Designing a minibinder against the DNA mismatch repair protein MutT

This site on MutT from an Acidimicrobiaceae bacterium mixes oily side chains with acids and bases across helices, strands and a loop. A binder must cover the nonpolar surface without stranding charged groups away from water or a partner.

Target sequence: MTVESKERPECIEAAGGVVTDLSKGKPRYLLIHRPRYDDWSLPKGKLNRAEKHRDAALREVKEETGFVCDVLARLSPVNYITPNGNPKQVKYWLMEARGGEFVRNDEVDAVTWVKRSKALTMLTHVHDQAVLVEAHLLIKELGRQAKNETDD

Starting binder, 90 residues: MDEARFERIERIFRRYLDRVIEEARRIGIDEDEVRHIFAVILLILVGGNLEEGIRKLYEYLRSQSKPNSEYYRRVLRILERFGILEEIEQ

The two are predicted to dock like this:
């Protein structure tokens, strides 16, 4: 069965990341606080013209959090309808932070690195919680695969 | 959140994950989607007592009204074939 490509010019396209620190035992996840909404969430933003989603995810993470990241894997996209009735899709990537530092900005006034359990209690939105758990499951799988190759 | 329950259910999911991904691929469901579905199920099941969580999971899956509602039903059948929900309930 072939799926035809669709043109959705009114669909809002966004991209973001689950940014991790894998350098110390259990993974830590980077959450952002947005003062406009008074919420804790994952970094994401709208695509620029002709921008690919993966590039947008890395750019938005750097703009909002100050961190430069490597992409480890794709995560499942989130689809929903905005209050204005526009379809919206957010594509997420699992990322590992490689450097940088947070500087407060108009969209984000705080960031924090937390383990999975704390992240799940802090994240305001269920869809962010689901993406974080998806990332957790993938990190466990990637770690298992790497361990098996080393034990050879 | 009940961390012990989260970790138990997560361990059960991980034991079956590769096999579920393989089966789901045959019906057009990518591995990242399988992980996302497991993530949703895990959050639902941890959020209350297990019996209530299982009831809510079935209600959630039945309530999916998007064009791919057959898609979620197919994933549910895969979980049932592997006995995953039954193992979680024990």
């Amino acid at each position: 069965m072939t799926v035809e490509s669709k043109e959705r010019p009114e669909c809002i396209e966004a991209a973001g990341g689950v940014v991790t620190d894998l350098s110390k035992g259990k993974p830590r996840y980077l959450l952002i606080h947005r003062p406009r909404y008074d919420d804790w969430s994952l970094p994401k933003g709208k695509l620029n013209r002709a921008e690919k989603h993966r590039d947008a995810a890395l750019r938005e993470v750097k703009e909002e959090t100050g961190f430069v990241c490597d992409v480890l894997a794709r995560l499942s996209p989130v689809n929903y309808i905005t209050p204005n009735g526009n379809p919206k899709q957010v594509k997420y990537w699992l990322m590992e932070a490689r450097g940088g530092e947070f500087v407060r900005n108009d969209e984000v006034d705080a960031v924090t690195w937390v383990k999975r359990s704390k992240a799940l209690t802090m994240l305001t939105h269920v869809h962010d919680q689901a993406v974080l758990v998806e990332a957790h499951l993938l990190i466990k799988e990637l770690g298992r695969q790497a361990k098996n190759e080393t034990d050879d | 959140m009940d961390e012990a329950r989260f970790e138990r259910i997560e361990r059960i999911f991980r034991r079956y994950l590769d096999r579920v991904i393989e089966e789901a691929r045959r019906i057009g469901i990518d591995e990242d989607e399988v992980r996302h579905i497991f993530a949703v199920i895990l959050l639902i099941l941890v959020g209350g007592n297990l019996e209530e969580g299982i009831r809510k999971l079935y209600e959630y899956l039945r309530s999916q009204s998007k064009p791919n509602s057959e898609y979620y039903r197919r994933v549910l059948r895969i979980l049932e074939r592997f006995g995953i929900l039954e193992e979680i309930e024990q």

All structures and outcomes here are computed from predictions of the binding interface, and none is measured. Each mutant carries replacements in the best binder so far, called the parent.

1. Will F6A, E33L and A39H let the binder engage the target more strongly? No, far less strongly in the prediction. In the parent, Phe6 lies against target Arg116, Leu120, Val133 and His136, Glu33 hydrogen-bonds to target Ser76, and Ala39 fits against target Ala130, Val133 and Glu134. The mutant cannot be placed reliably. Removing the ring or crowding the alanine's space could be responsible.

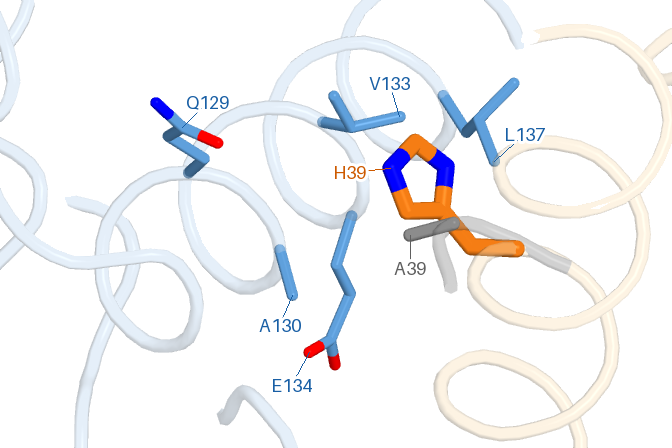
A39H is laid onto the parent's pose near target Ala130, Val133 and Glu134, with the old side chain gray, the new one orange and target residues blue. The close-ups each come from a single predicted structure, whose polar contacts are dashed; some don't hold up in repeat predictions, and the text doesn't count them.

2. Do R14Q and Y58K make binding tighter, looser or the same? Tighter, as modelled, and this mutant becomes the parent. On the binder's first helix, Arg14 sits beside another positive charge, target Lys140. Neutral Gln14 instead hydrogen-bonds to target Arg144 and the backbone of target Leu137. Relief of repulsion plausibly helps, though Y58K may contribute despite making no lasting target contact before or after.

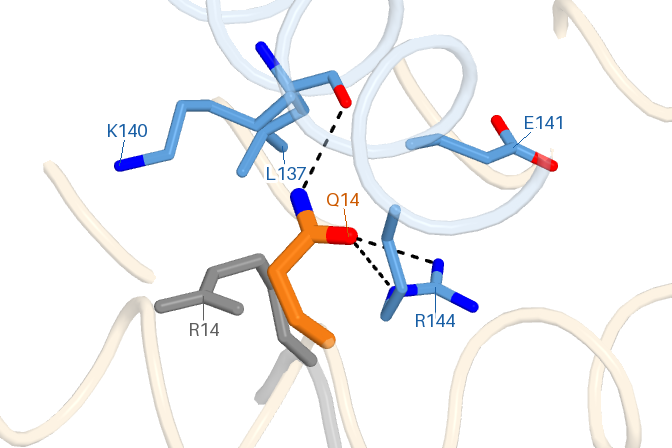
R14Q is shown with target Leu137, Lys140, Glu141 and Arg144.

3. Are F6I and E51P positive, negative or null for affinity? Negative, the prediction says. Ile6 keeps target Arg116 but loses the ring's reach to target Leu120, Val133 and His136, which suggests that the smaller side chain underfills this pose. Binder position 51 stays off the target, although proline could disturb the third helix.

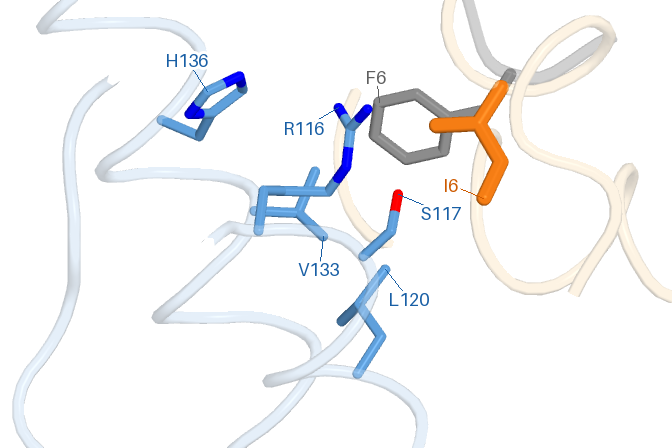
F6I is shown with target Arg116, Leu120, Val133 and His136.

4. Do E3D, F6M and R35M give better affinity than the parent has? No, far poorer predicted affinity. Binder Asp3 preserves the salt bridge to target Arg116, but Met6 misses target Val133 and His136. Binder Met35 lies against target Leu137 and Leu138 and gives up arginine's salt bridge to target Glu141. Lost packing and lost charge pairing may both count.

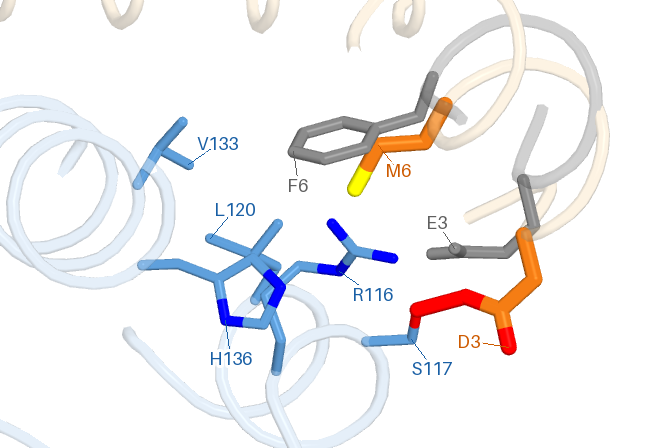
F6M and E3D appear with target Arg116, Ser117, Leu120, Val133 and His136.

5. Will A39E and L43M let the binder engage more strongly? No, the computed engagement is far weaker. On the parent's second helix, Ala39 meets target Val133 and Glu134, while Leu43 covers target Gln129, Ala130 and Val133. No dependable pose emerges for the mutant. One possible cause is a larger, acidic side chain forced beside target Glu134.

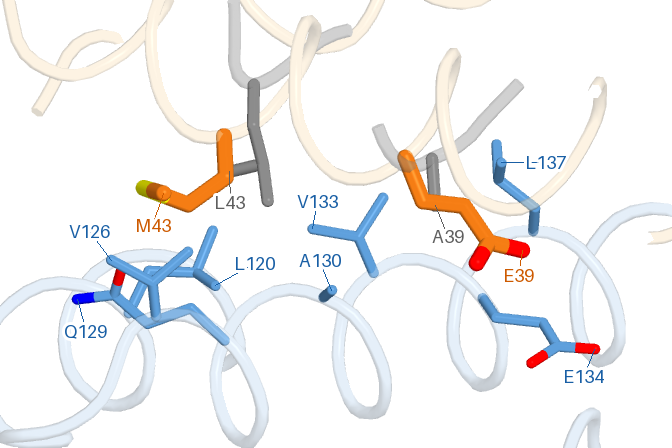
L43M and A39E appear with target Gln129, Ala130, Val133 and Glu134.

6. What is the verdict on E10P, E33Q and K66Y: tighter, looser or the same? Far looser, by prediction. The parent's Glu10 rests on target His136 and pairs with target Lys140, while its Glu33 only grazes target Ser76 and its Lys66 has no regular partner. Proline removes that charge pair and may distort the first helix here, but the mutant's placement is too uncertain to tell.

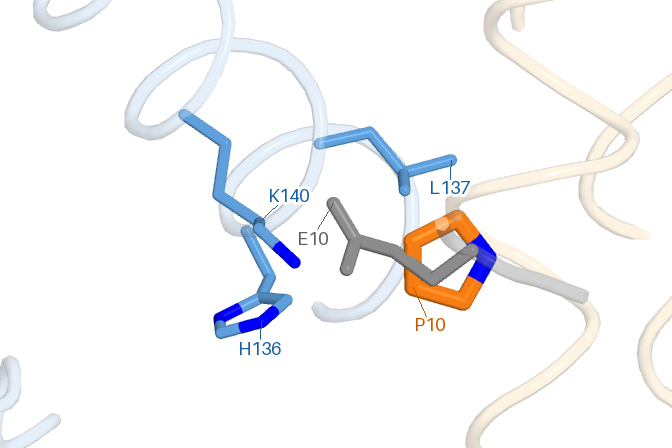
E10P is shown with target His136, Leu137 and Lys140.

7. Do R26K, N49P and Y60F rate as positive, negative or null for affinity? Positive in the prediction, and all three carry forward. These positions, in the binder's first helix, a loop and the third helix, make no persistent target contact before or after. Binder Glu10 gains packing against target Lys140, but the contacts do not clearly explain the improvement.

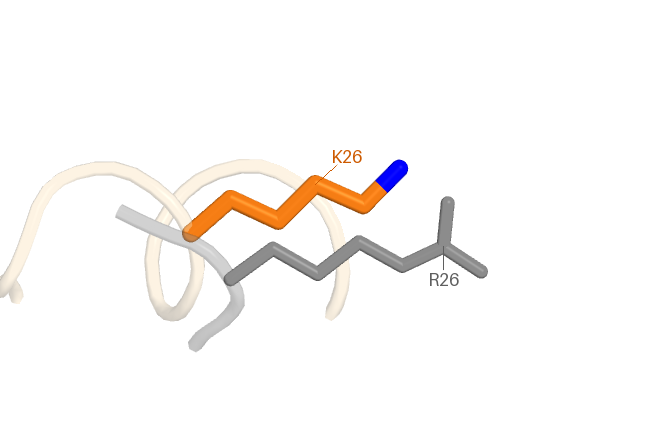
R26K is shown with no target residue near enough to draw.

8. Do R35Y and L42I improve on the parent's affinity? No, the modelled affinity is poorer. Binder Tyr35 lies against target Leu137, Leu138 and Glu141 but cannot keep arginine's salt bridge to the last. Binder position 42 trades a glancing touch on target Val133 for packing against target Leu137, and binder Gln14 loses its hydrogen bonds. The added packing seems not to repay the polar losses.

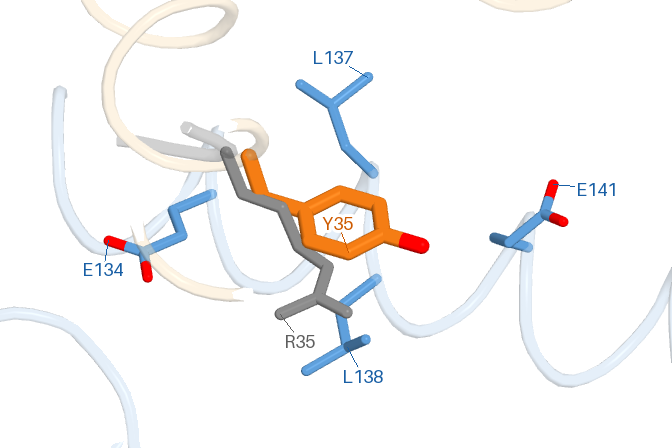
R35Y is shown with target Glu134, Leu137, Leu138 and Glu141.

9. Will E7Q, Q14S and L43F strengthen the binder's hold? No, it is predicted to be far weaker. Binder Gln7 loses a faint contact with target Arg116, and Ser14, probably too short, loses glutamine's hydrogen bonds to target Leu137 and Arg144. The bulkier Phe43 reaches target Leu120 but leaves target Ala130. The blame cannot be assigned to one replacement.

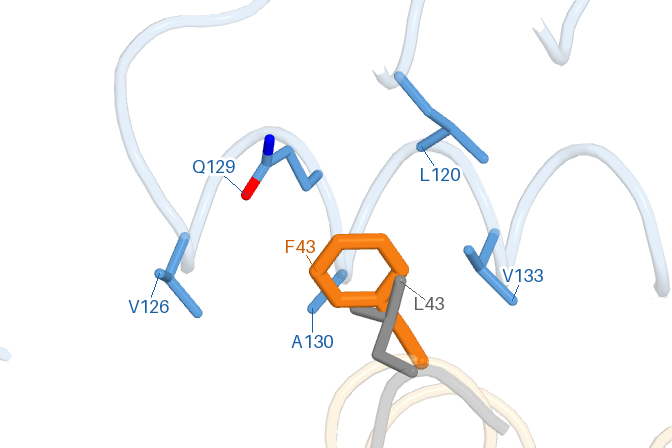
L43F is shown with target Leu120, Gln129, Ala130 and Val133.

10. Is binding tighter, looser or the same with E10W and D32Y? Far looser, as computed. Binder Trp10 lies against target Leu137 and Lys140, without glutamate's salt bridge to that lysine or hydrogen bond to target His136. Binder Tyr32 merely leans on target Arg74, where aspartate forms a salt bridge. Aromatic rings appear to be poor substitutes for acids facing these bases.

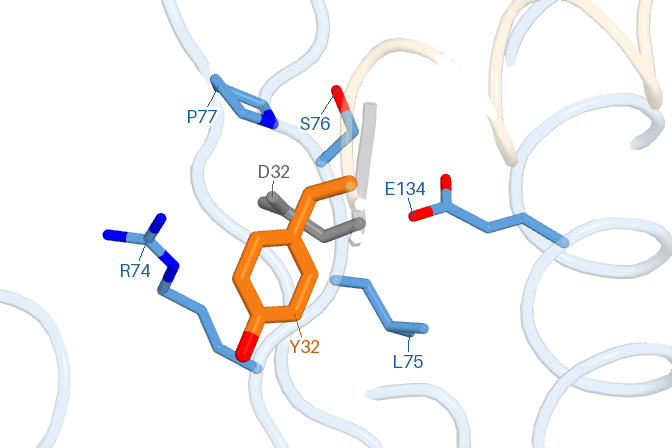
D32Y is shown with target Arg74, Leu75 and Ser76.

11. Are F6W, L17Y and L43V positive, negative or null for affinity? Strongly negative, by prediction. Binder Trp6 meets the same target residues as phenylalanine, but Tyr17 scarcely reaches target Glu141, which leucine rests against, and the shorter Val43 loses target Ala130. Binder Gln14 also loses its bond to the target backbone, so several disturbances may add up.

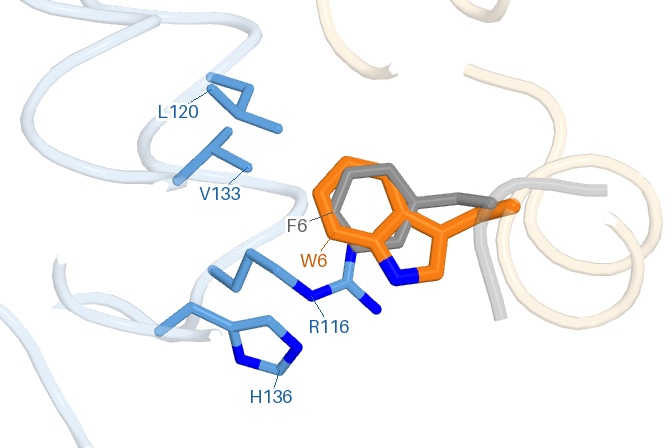
F6W is shown with target Arg116, Leu120, Val133 and His136.

12. Do D32Y and F38Y give better affinity than the parent has? No, poorer affinity is expected. Binder position 38 just brushes target Leu137 with either ring. Binder Tyr32 again forfeits the salt bridge to target Arg74 and the packing against target Leu75 and Ser76, making D32Y the likelier cause, though it is not tested alone.

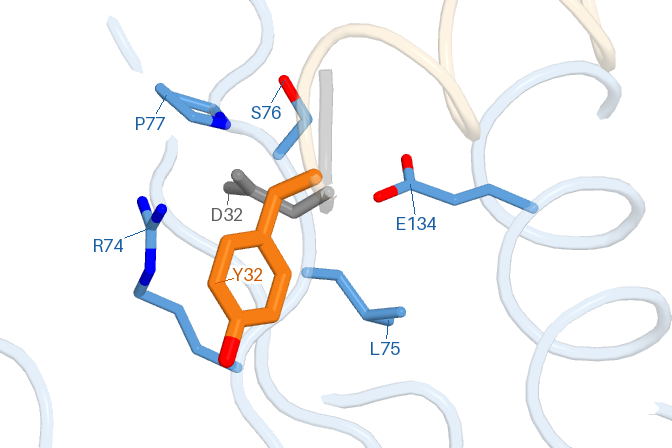
D32Y appears with target Arg74, Leu75, Ser76 and Pro77.

13. Will L17Y, D18E and D32E let the binder engage more strongly? No, less strongly, as modelled. Binder Tyr17 keeps contact with target Glu141, while Glu18 loses aspartate's salt bridge to target Arg144. Binder Glu32 still pairs with target Arg74, but its longer side chain approaches the acidic target Glu134. That repulsion may matter, as may the loss of binder Arg35's salt bridge.

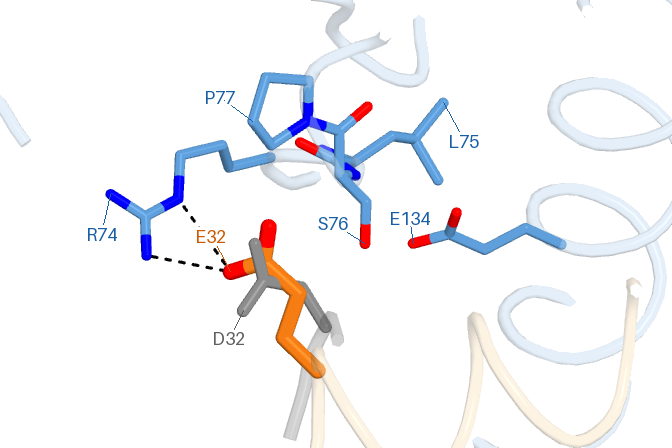
D32E is shown with target Arg74, Ser76 and Glu134.

14. Do F6P and F38Y leave binding tighter, looser or the same? Far looser in the prediction. The binder adopts a different pose: Pro6 meets target Asn79 instead of the helical patch around target Leu120, and position 38 moves from target Leu137 to Val126. Losing the ring, perhaps with strain from proline, may undo the original fit.

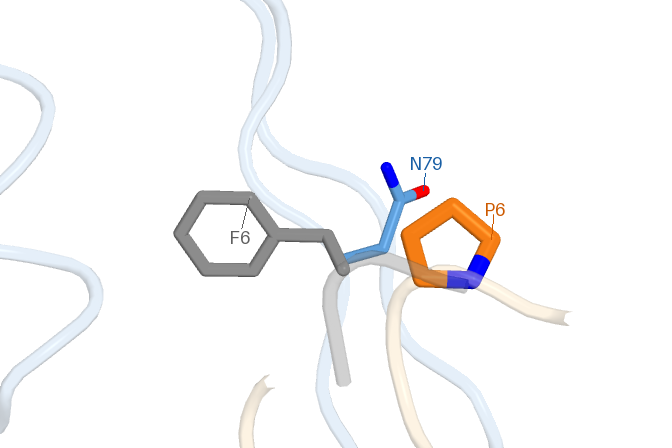
F6P is shown near target Asn79, with the parent laid onto the new pose.

15. How do F13Y, D18P and E33A rate for affinity: positive, negative or null? Positive, as computed, and this mutant becomes the parent. Binder Tyr13 settles against target Leu137, where phenylalanine has no stable contact. Binder Pro18 gives up a salt bridge to target Arg144 but also removes an acid from beside target Glu141, and Ala33 drops a marginal contact with target Ser76. The pose shifts: binder Asp2 and Glu3 gain hydrogen bonds to target Thr121 and Ser117, respectively, while binder Phe6 leaves target Val133 and His136. The gain may belong to this whole rearrangement.

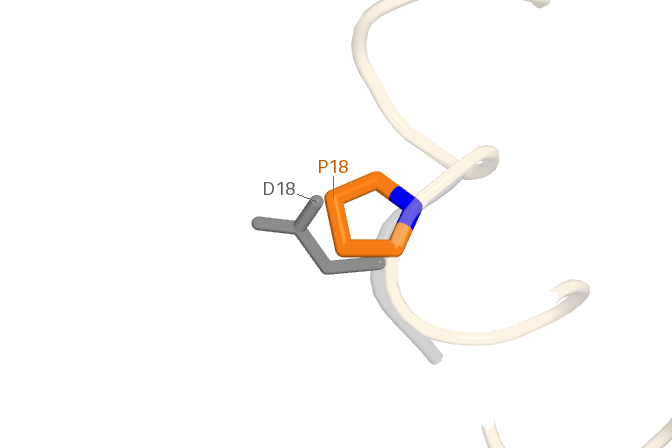
D18P is shown with the parent laid onto the new pose and no target residue near enough to draw.

16. Do R8L, I27E and I37N improve on the parent's affinity? No, predicted affinity is poorer. None of these positions holds a target contact before or after, yet binder Asp2, Phe60 and Asn68 lose contacts with target Thr121, His127 and Asn79, respectively. Polar replacements for isoleucine might unsettle the binder's own helix packing, but the contacts do not establish a cause.

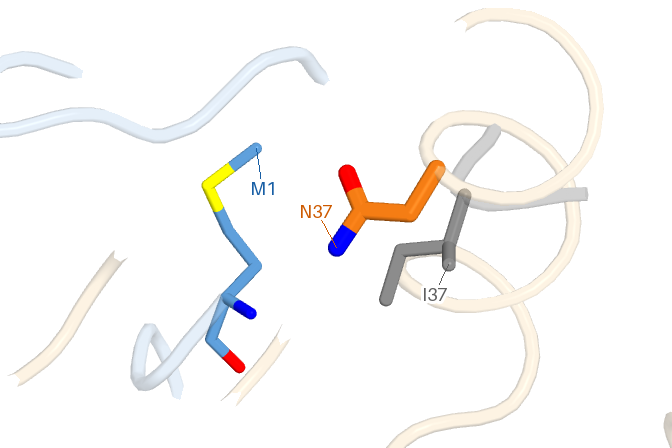
I37N is shown with target Met1.

17. Will D2S and F6I let the binder engage more strongly? No, about as strongly in the prediction, so the parent stays. Binder Ser2 loses the hydrogen bond to target Thr121, which the backbone of binder Met1 picks up. Ile6 matches phenylalanine's contacts with target Arg116, Ser117 and Leu120. Unlike in mutant 3, the parent's ring no longer reaches target Val133 or His136, so isoleucine probably has less to lose.

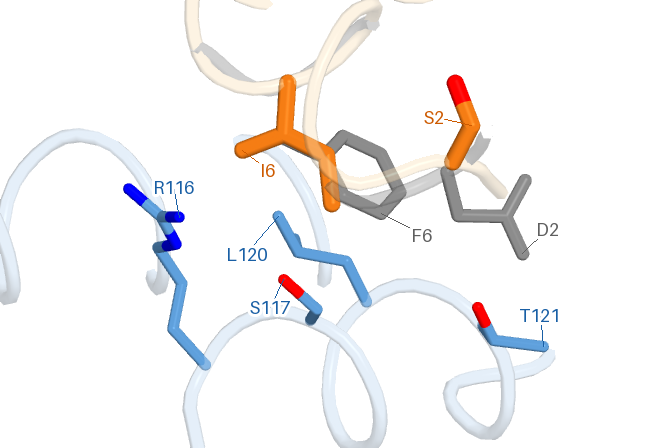
F6I and D2S appear with target Arg116, Ser117, Leu120 and Thr121.

The best design is mutant 15, which carries F13Y, R14Q, D18P, R26K, E33A, N49P, Y58K and Y60F. It is predicted to bind far better than the starting binder, and its interface is modelled with confidence.

Final sequence: MDEARFERIERIYQRYLPRVIEEARKIGIDEDAVRHIFAVILLILVGGPLEEGIRKLKEFLRSQSKPNSEYYRRVLRILERFGILEEIEQ

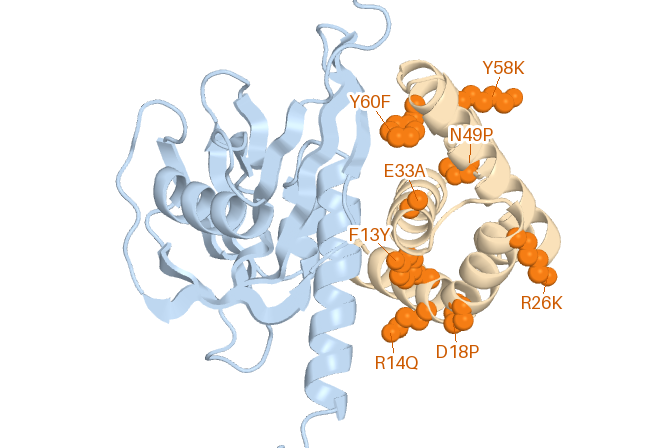
The final complex shows the target in pale blue and the binder in pale orange, with side chains that differ from the start as orange spheres.

For this target, the predictions favor a nonpolar center flanked by acids. In the center, a small Ala39 fits against target Ala130, and binder Leu43 covers target Val126, Gln129, Ala130 and Val133. Binder His36, Val40 and Phe60 extend the interface around target Val126 and His127. Binder position 6 suits a hydrophobic side chain against target Leu120: phenylalanine or, in the final pose, apparently isoleucine. Binder Tyr13 and the neutral Gln14 cover target Leu137. At the edges, binder Glu3 pairs with target Arg116, binder Glu10 with target Arg116 and Lys140, and the short binder Asp32 with target Arg74.

The predictions disfavor bulk or charge at binder position 39, departures from leucine at 43, alanine or proline at 6, loss of the acids at 10 and 32, uncharged replacements for Arg35, and a positive charge beside target Lys140. Every mutant combines replacements, so these preferences are inferences, and they can change when the pose does.